Mutating a nanobody against a Lachnospiraceae IraD/Gp25-like protein

The starting design was a 117-residue nanobody (VHH), modelled against a helix and a neighbouring strand of an IraD/Gp25-like domain-containing protein from Lachnospiraceae. Nothing here was measured: every structure and outcome is a prediction.

Target sequence: MAVVFVGFDYMNEEIVAEIKRNVTALLETPEGSCPGDRAYGISFDFVDMPINVAKNLAALSVIDKLEVYEPRVELKEITTETDLESGHLKNIYLIGPNKDYEETEADEE

Starting nanobody: QVQLAESGGGLVQPGGSLRLSCSASGGTSLPRVTGWYRQAPGKQRELVASIINSKNPITNYADSVKGRFTISRDNVEKRVYLEMNNLKPEDTAVYYCNAIEGGTDYWGQGTQVTVSS

Folding the sequences together gives this model.
Amino acid sequence: MAVVFVGFDYMNEEIVAEIKRNVTALLETPEGSCPGDRAYGISFDFVDMPINVAKNLAALSVIDKLEVYEPRVELKEITTETDLESGHLKNIYLIGPNKDYEETEADEE
Amino acid sequence: QVQLAESGGGLVQPGGSLRLSCSASGGTSLPRVTGWYRQAPGKQRELVASIINSKNPITNYADSVKGRFTISRDNVEKRVYLEMNNLKPEDTAVYYCNAIEGGTDYWGQGTQVTVSS
Repeated sequence: MAVVFVGFDYMNEEIVAEIKRNVTALLETPEGSCPGDRAYGISFDFVDMPINVAKNLAALSVIDKLEVYEPRVELKEITTETDLESGHLKNIYLIGPNKDYEETEADEE
Repeated sequence: QVQLAESGGGLVQPGGSLRLSCSASGGTSLPRVTGWYRQAPGKQRELVASIINSKNPITNYADSVKGRFTISRDNVEKRVYLEMNNLKPEDTAVYYCNAIEGGTDYWGQGTQVTVSS
């Protein structure tokens, strides 16, 4: 899973770094592998499904897990890039600020 | 179990427009993943557009329709739409509404779109 963070230029650098760490940990953790929280992480139960079903379920899982575990961000877009050497397509998940998230005064002065 | 029904197909001249509608029944809400596929004679069924229900809906379009077609959904009325503009003869096909529920694809009966002079 390839992830790109976009649109954080307006935010405090330390907060952005925290967000990136939280998102990376969430998306790299298999769901069920965290003993203290079995819902944490991303499910891969759809590997035997048709490719369009699996792609859409993966995207839906990312959306739902970000809403729970890092609500300051949201999935903005999925783009596809071709690796010219391998010829394989890979999906890139663009993650940016959640425009509906209300900032607390603890995040700023 | 989700049941899907398409409407809005027909005959249109090149450069024309059509709006397809798909109604969903048999569930409490429209499935979160919905889309449109098409199949021309002698070809495989191909994705035209898909949309995922979220605060920031995620759409995906086939390269051949990008910029001309727009998918949208109405969660209150449980409908999925495909706005088709600048239609070309190559767009002639049976168009199918699709939804994904419980890891399974569901399909409508299809609606014929014909683009011809």

Numbering runs sequentially along each chain, with no antibody scheme. Mutations are always in the binder, and target residues are labelled as such.

In CDR1, R32 lay against target L60 and formed a salt bridge with target D64, while V33 rested on target N56. In CDR2, S54 met target I63, binder N56 hydrogen-bonded to the backbone of target L75 and K76, and I58 sat against target L75 and I78. CDR3 placed I100 on target V53.

1. S50E replaced a CDR2 serine that only grazed target N56. The predicted effect was positive, and this variant became the incumbent. The glutamate formed a salt bridge with target K55 and a hydrogen bond to target N56, so its reach and charge probably helped. Nearby, binder N56 gained a hydrogen bond to target E74, I100 reached target N56, and I58 traded target I78 for I63.

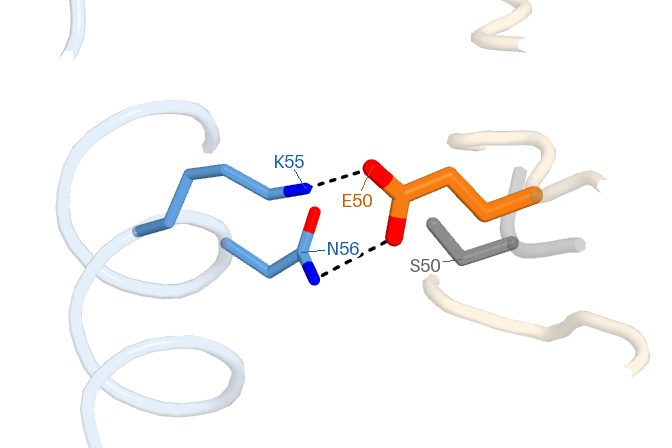
S50E, with the old side chain in gray, the new one in orange, and target K55 and N56 in blue. The close-ups each come from a single predicted structure, whose polar contacts are dashed; some don't hold up in repeat predictions, and the text doesn't count them.

2. R32V, V33S, K55R and I58L came together. R32 had engaged target L60 and D64, V33 target N56 and L60, and I58 target I63 and L75, while binder K55 had brushed target E67. Computed binding went down sharply, and the nanobody could not be placed reliably. Losing the R32 salt bridge may have contributed, but no mutation was isolated.

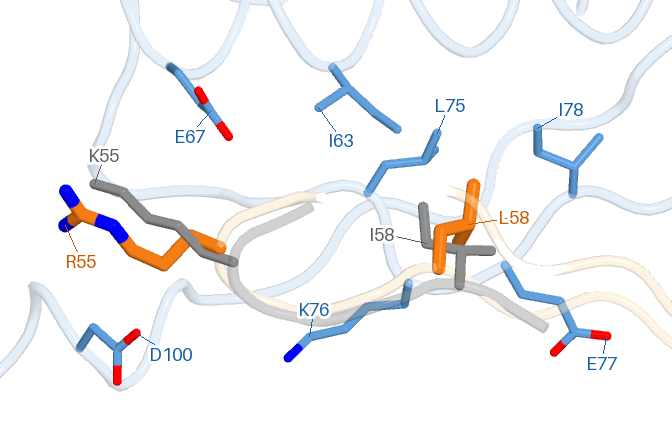
I58L and K55R near target I63, E67, L75 to I78 and D100.

3. V33G removed the CDR1 side chain resting on target N56 and L60. The result was a predicted loss. Glycine hardly reached target N56, and E50 lost its hydrogen bond to that residue. I52 gained contact with target L60, apparently too little to replace the valine's nonpolar surface.

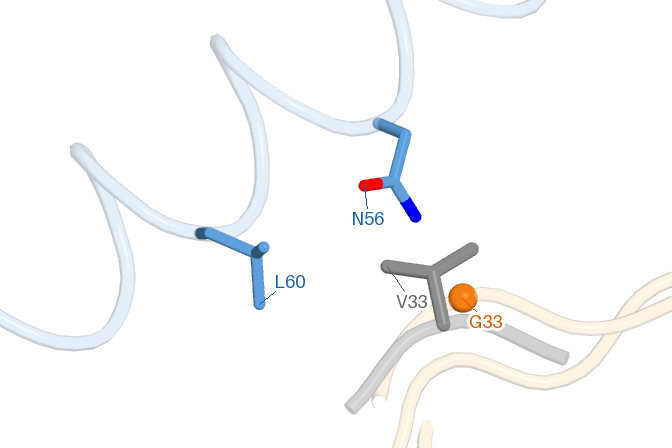
V33G beside target N56 and L60.

4. S54L enlarged the CDR2 residue lying against target I63. The predicted effect was strongly negative, with no dependable binding geometry. That left no contacts to interpret, though leucine may have been too bulky so close to the helix.

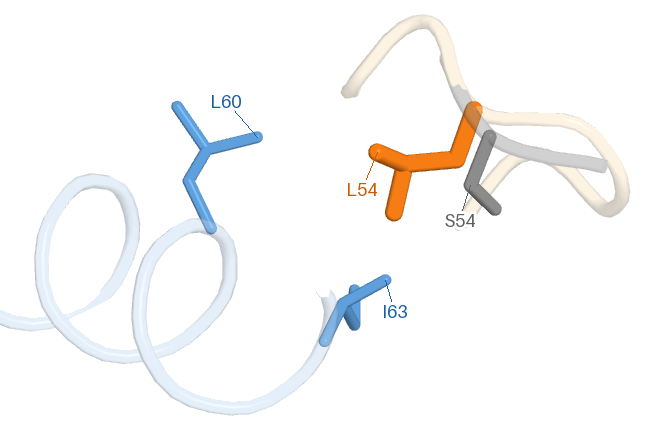
S54L with target L60 and I63.

5. This variant combined R32Y, I52L, S54Y and I58M. R32 had held target L60 and D64, S54 target I63, and I58 target I63 and L75; I52 had skimmed the helix and target I78. A large predicted loss followed, and the docking became uncertain. Charge removal at 32 and bulk at 54 were both plausible causes.

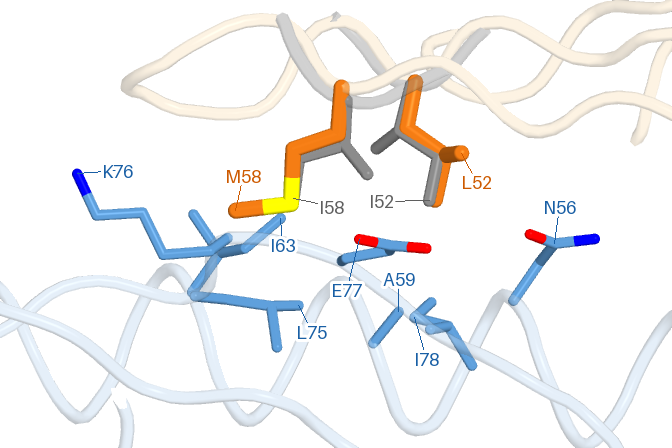
I58M and I52L, laid onto the earlier design's pose, near target N56, A59, I63 and L75 to I78.

6. I100V shortened the CDR3 side chain that covered target V53 and N56. Computed binding went down. Valine kept only glancing contact with both, suggesting that isoleucine's extra carbon was needed to span the gap.

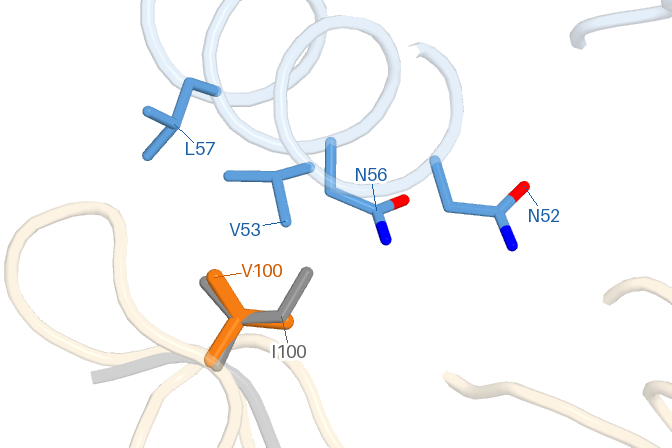
I100V among target N52, V53, N56 and L57.

7. I52Y put an aromatic ring where isoleucine had loosely approached target N56, A59, L60, I63 and I78. The predicted effect was neutral, and the incumbent stayed. Tyrosine pressed against all of them and hydrogen-bonded to target N56. Binder K55 gained a salt bridge with target D100 and I58 reached target E77 and I78, but S54 left target I63. The richer contacts did not explain the flat result.

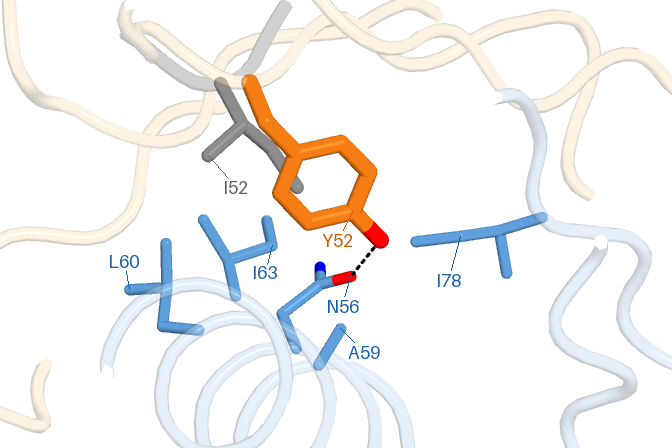
I52Y facing target N56, A59, L60, I63 and I78.

8. D105Q changed a CDR3 aspartate that scarcely met target V53. This brought a predicted gain, and the mutation joined S50E in the incumbent. Glutamine hydrogen-bonded to target N52 and lay against target V53. A longer, uncharged side chain probably suited that mix of amide and hydrocarbon better.

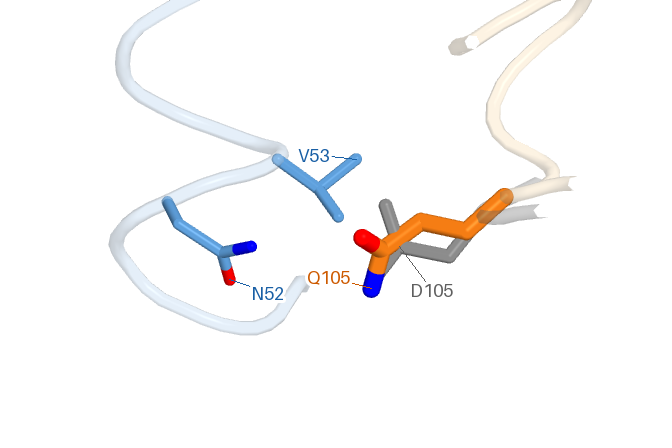
D105Q next to target N52 and V53.

9. N53D added a charge at a CDR2 position without any lasting target contact. Computed binding was essentially unchanged, and the mutation was not kept. Aspartate found no consistent partner either, which probably explained the indifference.

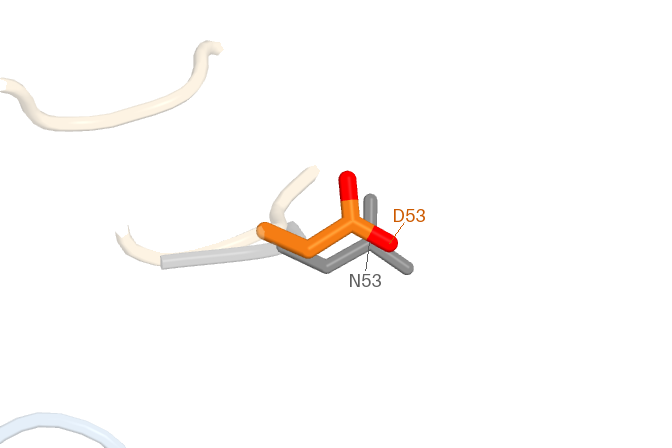
N53D, with no target residue near enough to be drawn.

10. R32I replaced the arginine that leaned on target L60 and paired with target D64. The predicted loss was large. Isoleucine still touched target L60 but could not form the salt bridge, suggesting that nonpolar contact alone was insufficient here. Elsewhere, binder K55 gained a salt bridge with target D100, and binder N56 lost contact with target K99.

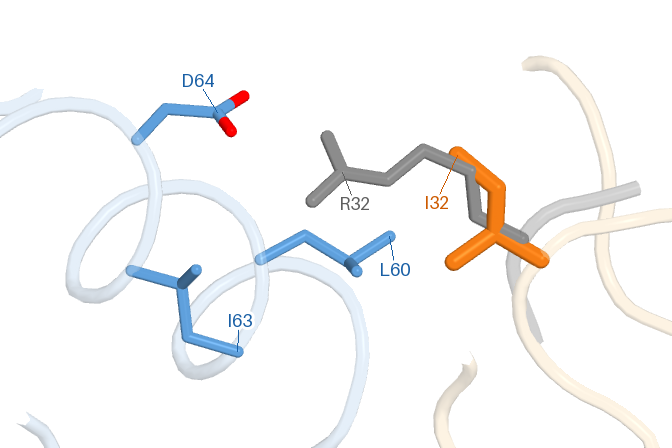
R32I opposite target L60, I63 and D64.

11. R32V, V33L, N56T and I100D spanned all three CDRs. R32 had contacted target L60 and D64, V33 target N56 and L60, and I100 target V53 and N56. In the incumbent, binder N56 met target E74, K99 and D100. Computed binding fell steeply, leaving no trustworthy arrangement. The missing arginine and a charge beside target V53 were likely liabilities, though their effects could not be separated.

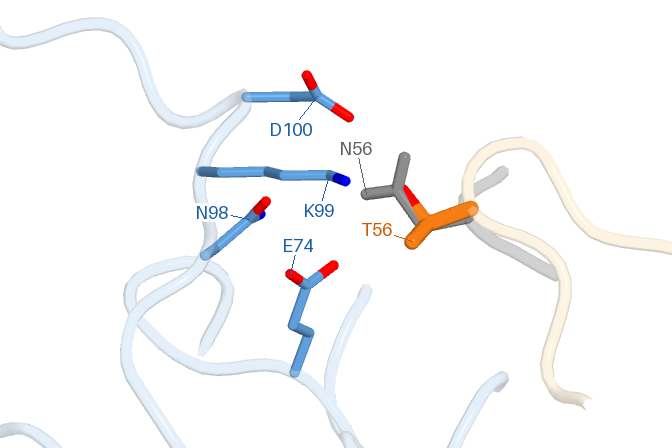
N56T, superimposed on the earlier design's pose, with target E74, N98, K99 and D100.

12. R32Y, K55R, I100K and Q105N were tried jointly. R32 had touched target L60 and D64, binder K55 target D100, I100 target V53 and N56, and Q105 target N52 and V53. The predicted effect was strongly negative, and no convincing complex emerged. Removing the arginine or putting lysine on a nonpolar patch could each have contributed.

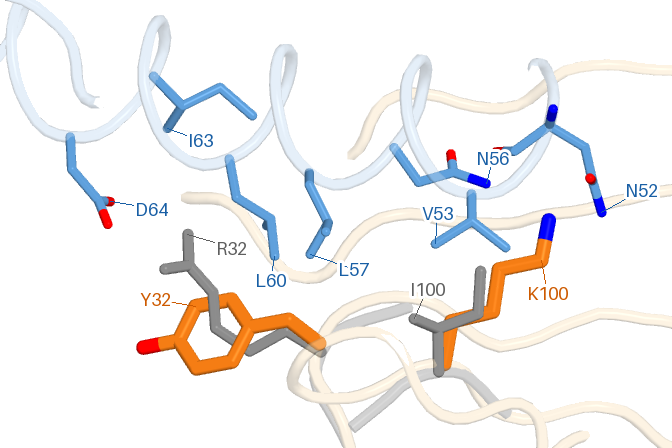
R32Y and I100K, laid onto the earlier design's pose, with target residues including V53, N56, L60 and D64.

13. This variant carried R32K, I52A, N56E and G103A. R32 had paired with target D64, and binder N56 had hydrogen-bonded to target E74 and D100. I52 had lightly touched the helix, as had G103 at target V53 and L57. The outcome was a large predicted loss, with the placement unresolved. Lysine preserved the charge at 32, but glutamate at 56 may have been repelled by its acidic neighbours, among other possible causes.

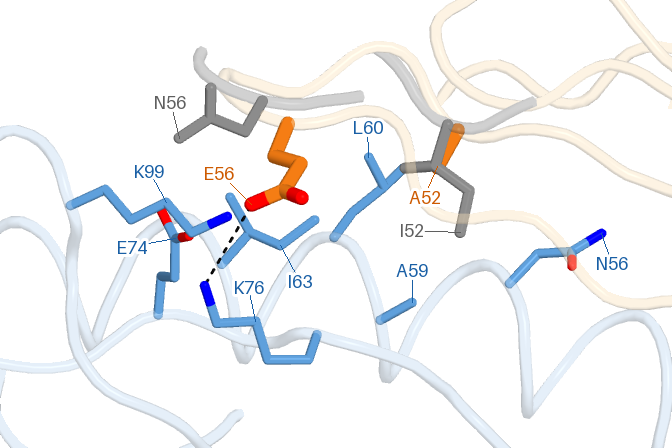
N56E and I52A with target residues including N56, L60, I63, E74 and K99.

14. E50L, K55H, I58L and I100W altered CDR2 and CDR3. E50 had bonded to target K55 and N56, binder K55 had met target D100, I58 target I63 and L75, and I100 target V53 and N56. Computed binding dropped far below the incumbent's, without a credible docking. Lost polar bonds or tryptophan's bulk might have been responsible.

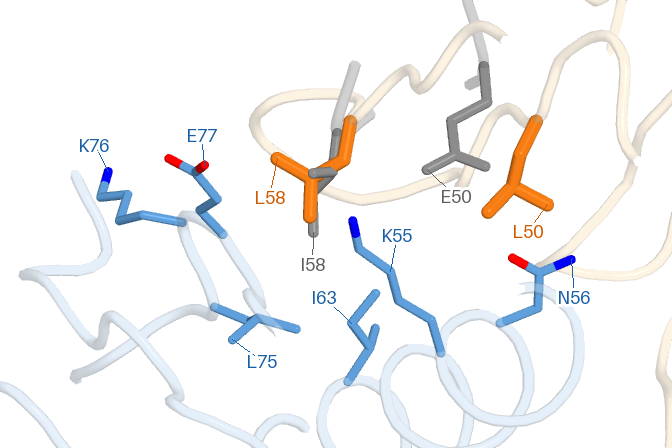
I58L and E50L near target K55, N56, I63 and L75 to E77.

15. V33Y introduced a ring where valine had nestled against target N56 and L60. The predicted effect was strongly negative. Tyrosine kept contact with target N56 but lost target L60, probably because it was too large to sit as valine had.

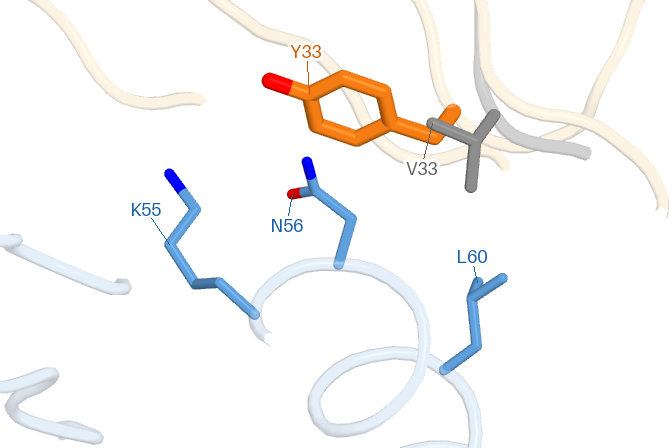
V33Y beside target K55, N56 and L60.

16. V33E placed an acid at that same contact with target N56 and L60. Computed binding went down heavily. Glutamate still touched both, so the contacts alone did not explain it. The likely cost was partly burying a charge beside leucine without a countercharge.

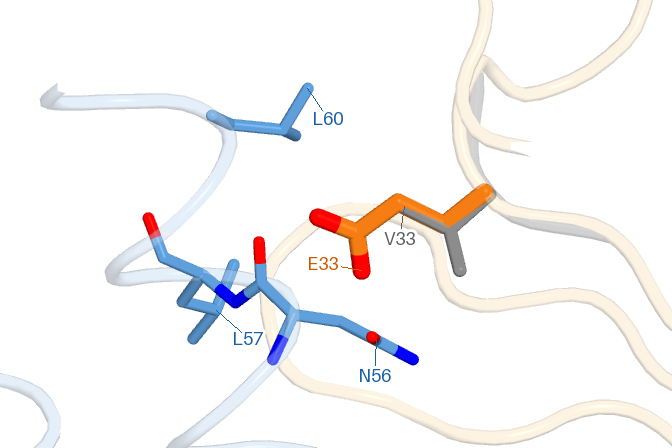
V33E facing target N56, L57 and L60.

17. R32K, V33T, E50P and I52E all faced the helix. R32 had engaged target L60 and D64, V33 target N56 and L60, and E50 target K55 and N56, while I52 had made only faint contact. There was a large predicted loss and no reliable binding mode. Proline may have distorted the backbone, or added polarity may have suited the helix poorly.

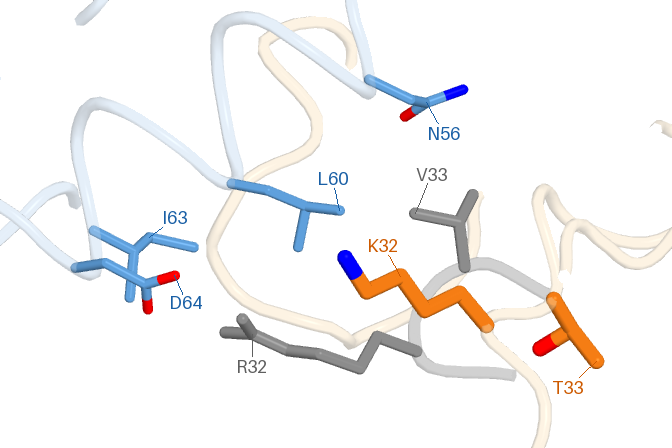
R32K and V33T, overlaid on the earlier design's pose, with target N56, L60, I63 and D64.

18. N56F replaced the binder asparagine that hydrogen-bonded to target E74 and D100 and touched target K99. The predicted effect was negative. Phenylalanine lay against both acids, but its ring could not donate those hydrogen bonds, which probably accounted for the decline.

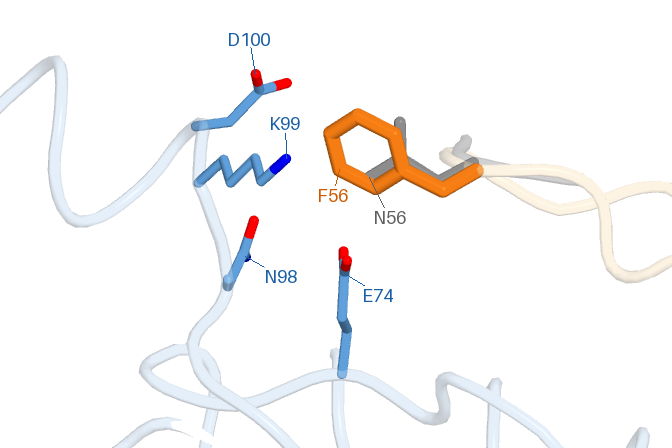
N56F among target E74, N98, K99 and D100.

19. V33I, E50S, S54A and G103L came together. V33 had rested on target N56 and L60, E50 had bonded to target K55 and N56, S54 had met target I63, and G103 had grazed target V53 and L57. Computed binding went up, making this the incumbent. I33 added target L57, L103 reached target D45 and F46, and A54 stayed on target I63. S50 gave up the salt bridge but hydrogen-bonded to target N56. Framework L47 gained target N52, I52 gained target N56, and binder K55 hydrogen-bonded to target N98, while binder N56 lost target E74, K99 and D100. Broader nonpolar contact plausibly outweighed the losses, though no single mutation could be credited.

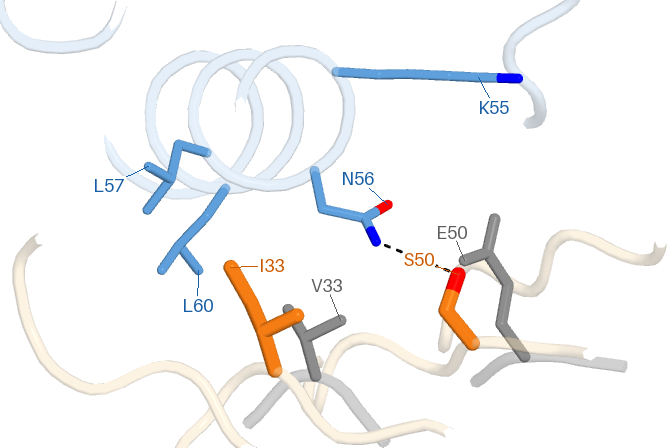
V33I and E50S with target K55, N56, L57 and L60.

Variant 19 was the best overall, with a large predicted gain over the start and a confidently modelled interface. It carried V33I, S54A, G103L and D105Q, with position 50 back at serine.

Final nanobody: QVQLAESGGGLVQPGGSLRLSCSASGGTSLPRITGWYRQAPGKQRELVASIINAKNPITNYADSVKGRFTISRDNVEKRVYLEMNNLKPEDTAVYYCNAIEGLTQYWGQGTQVTVSS

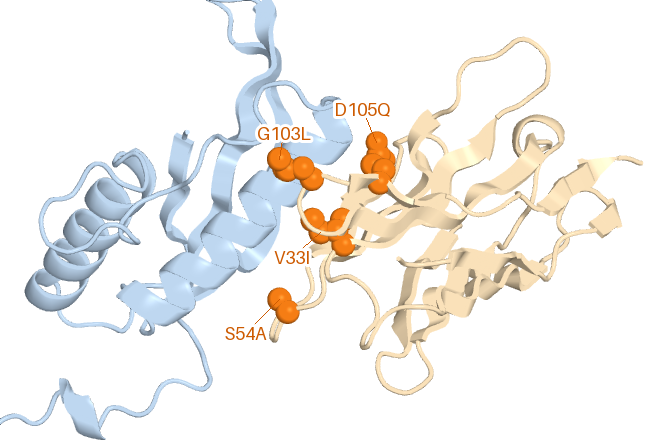
The whole final complex, with the target in pale blue, the binder in pale orange, and side chains that differ from the start as orange spheres.

Against this target, the predictions favored closely fitted aliphatic side chains along the helix, flanked by polar partners. That meant arginine at binder position 32 for target D64, valine or isoleucine at 33 for target N56 and L60, isoleucine at 100 for target V53, and a small residue at 54 beside target I63. Glutamine was preferred to aspartate at 105, and asparagine to phenylalanine at 56. Glutamate at 50 helped on its own but was dispensable in the best combination. Leucine at 103, reaching target F46, and isoleucine at 58, on target L75, belonged to that combination, although neither position was tested alone.

The predictions argued against trading R32 for a nonpolar residue, putting glycine, tyrosine or glutamate at 33, adding bulk at 54, or shortening I100. They also gave no reason to chase contacts for their own sake, since tyrosine at 52 touched more of the target without a computed gain.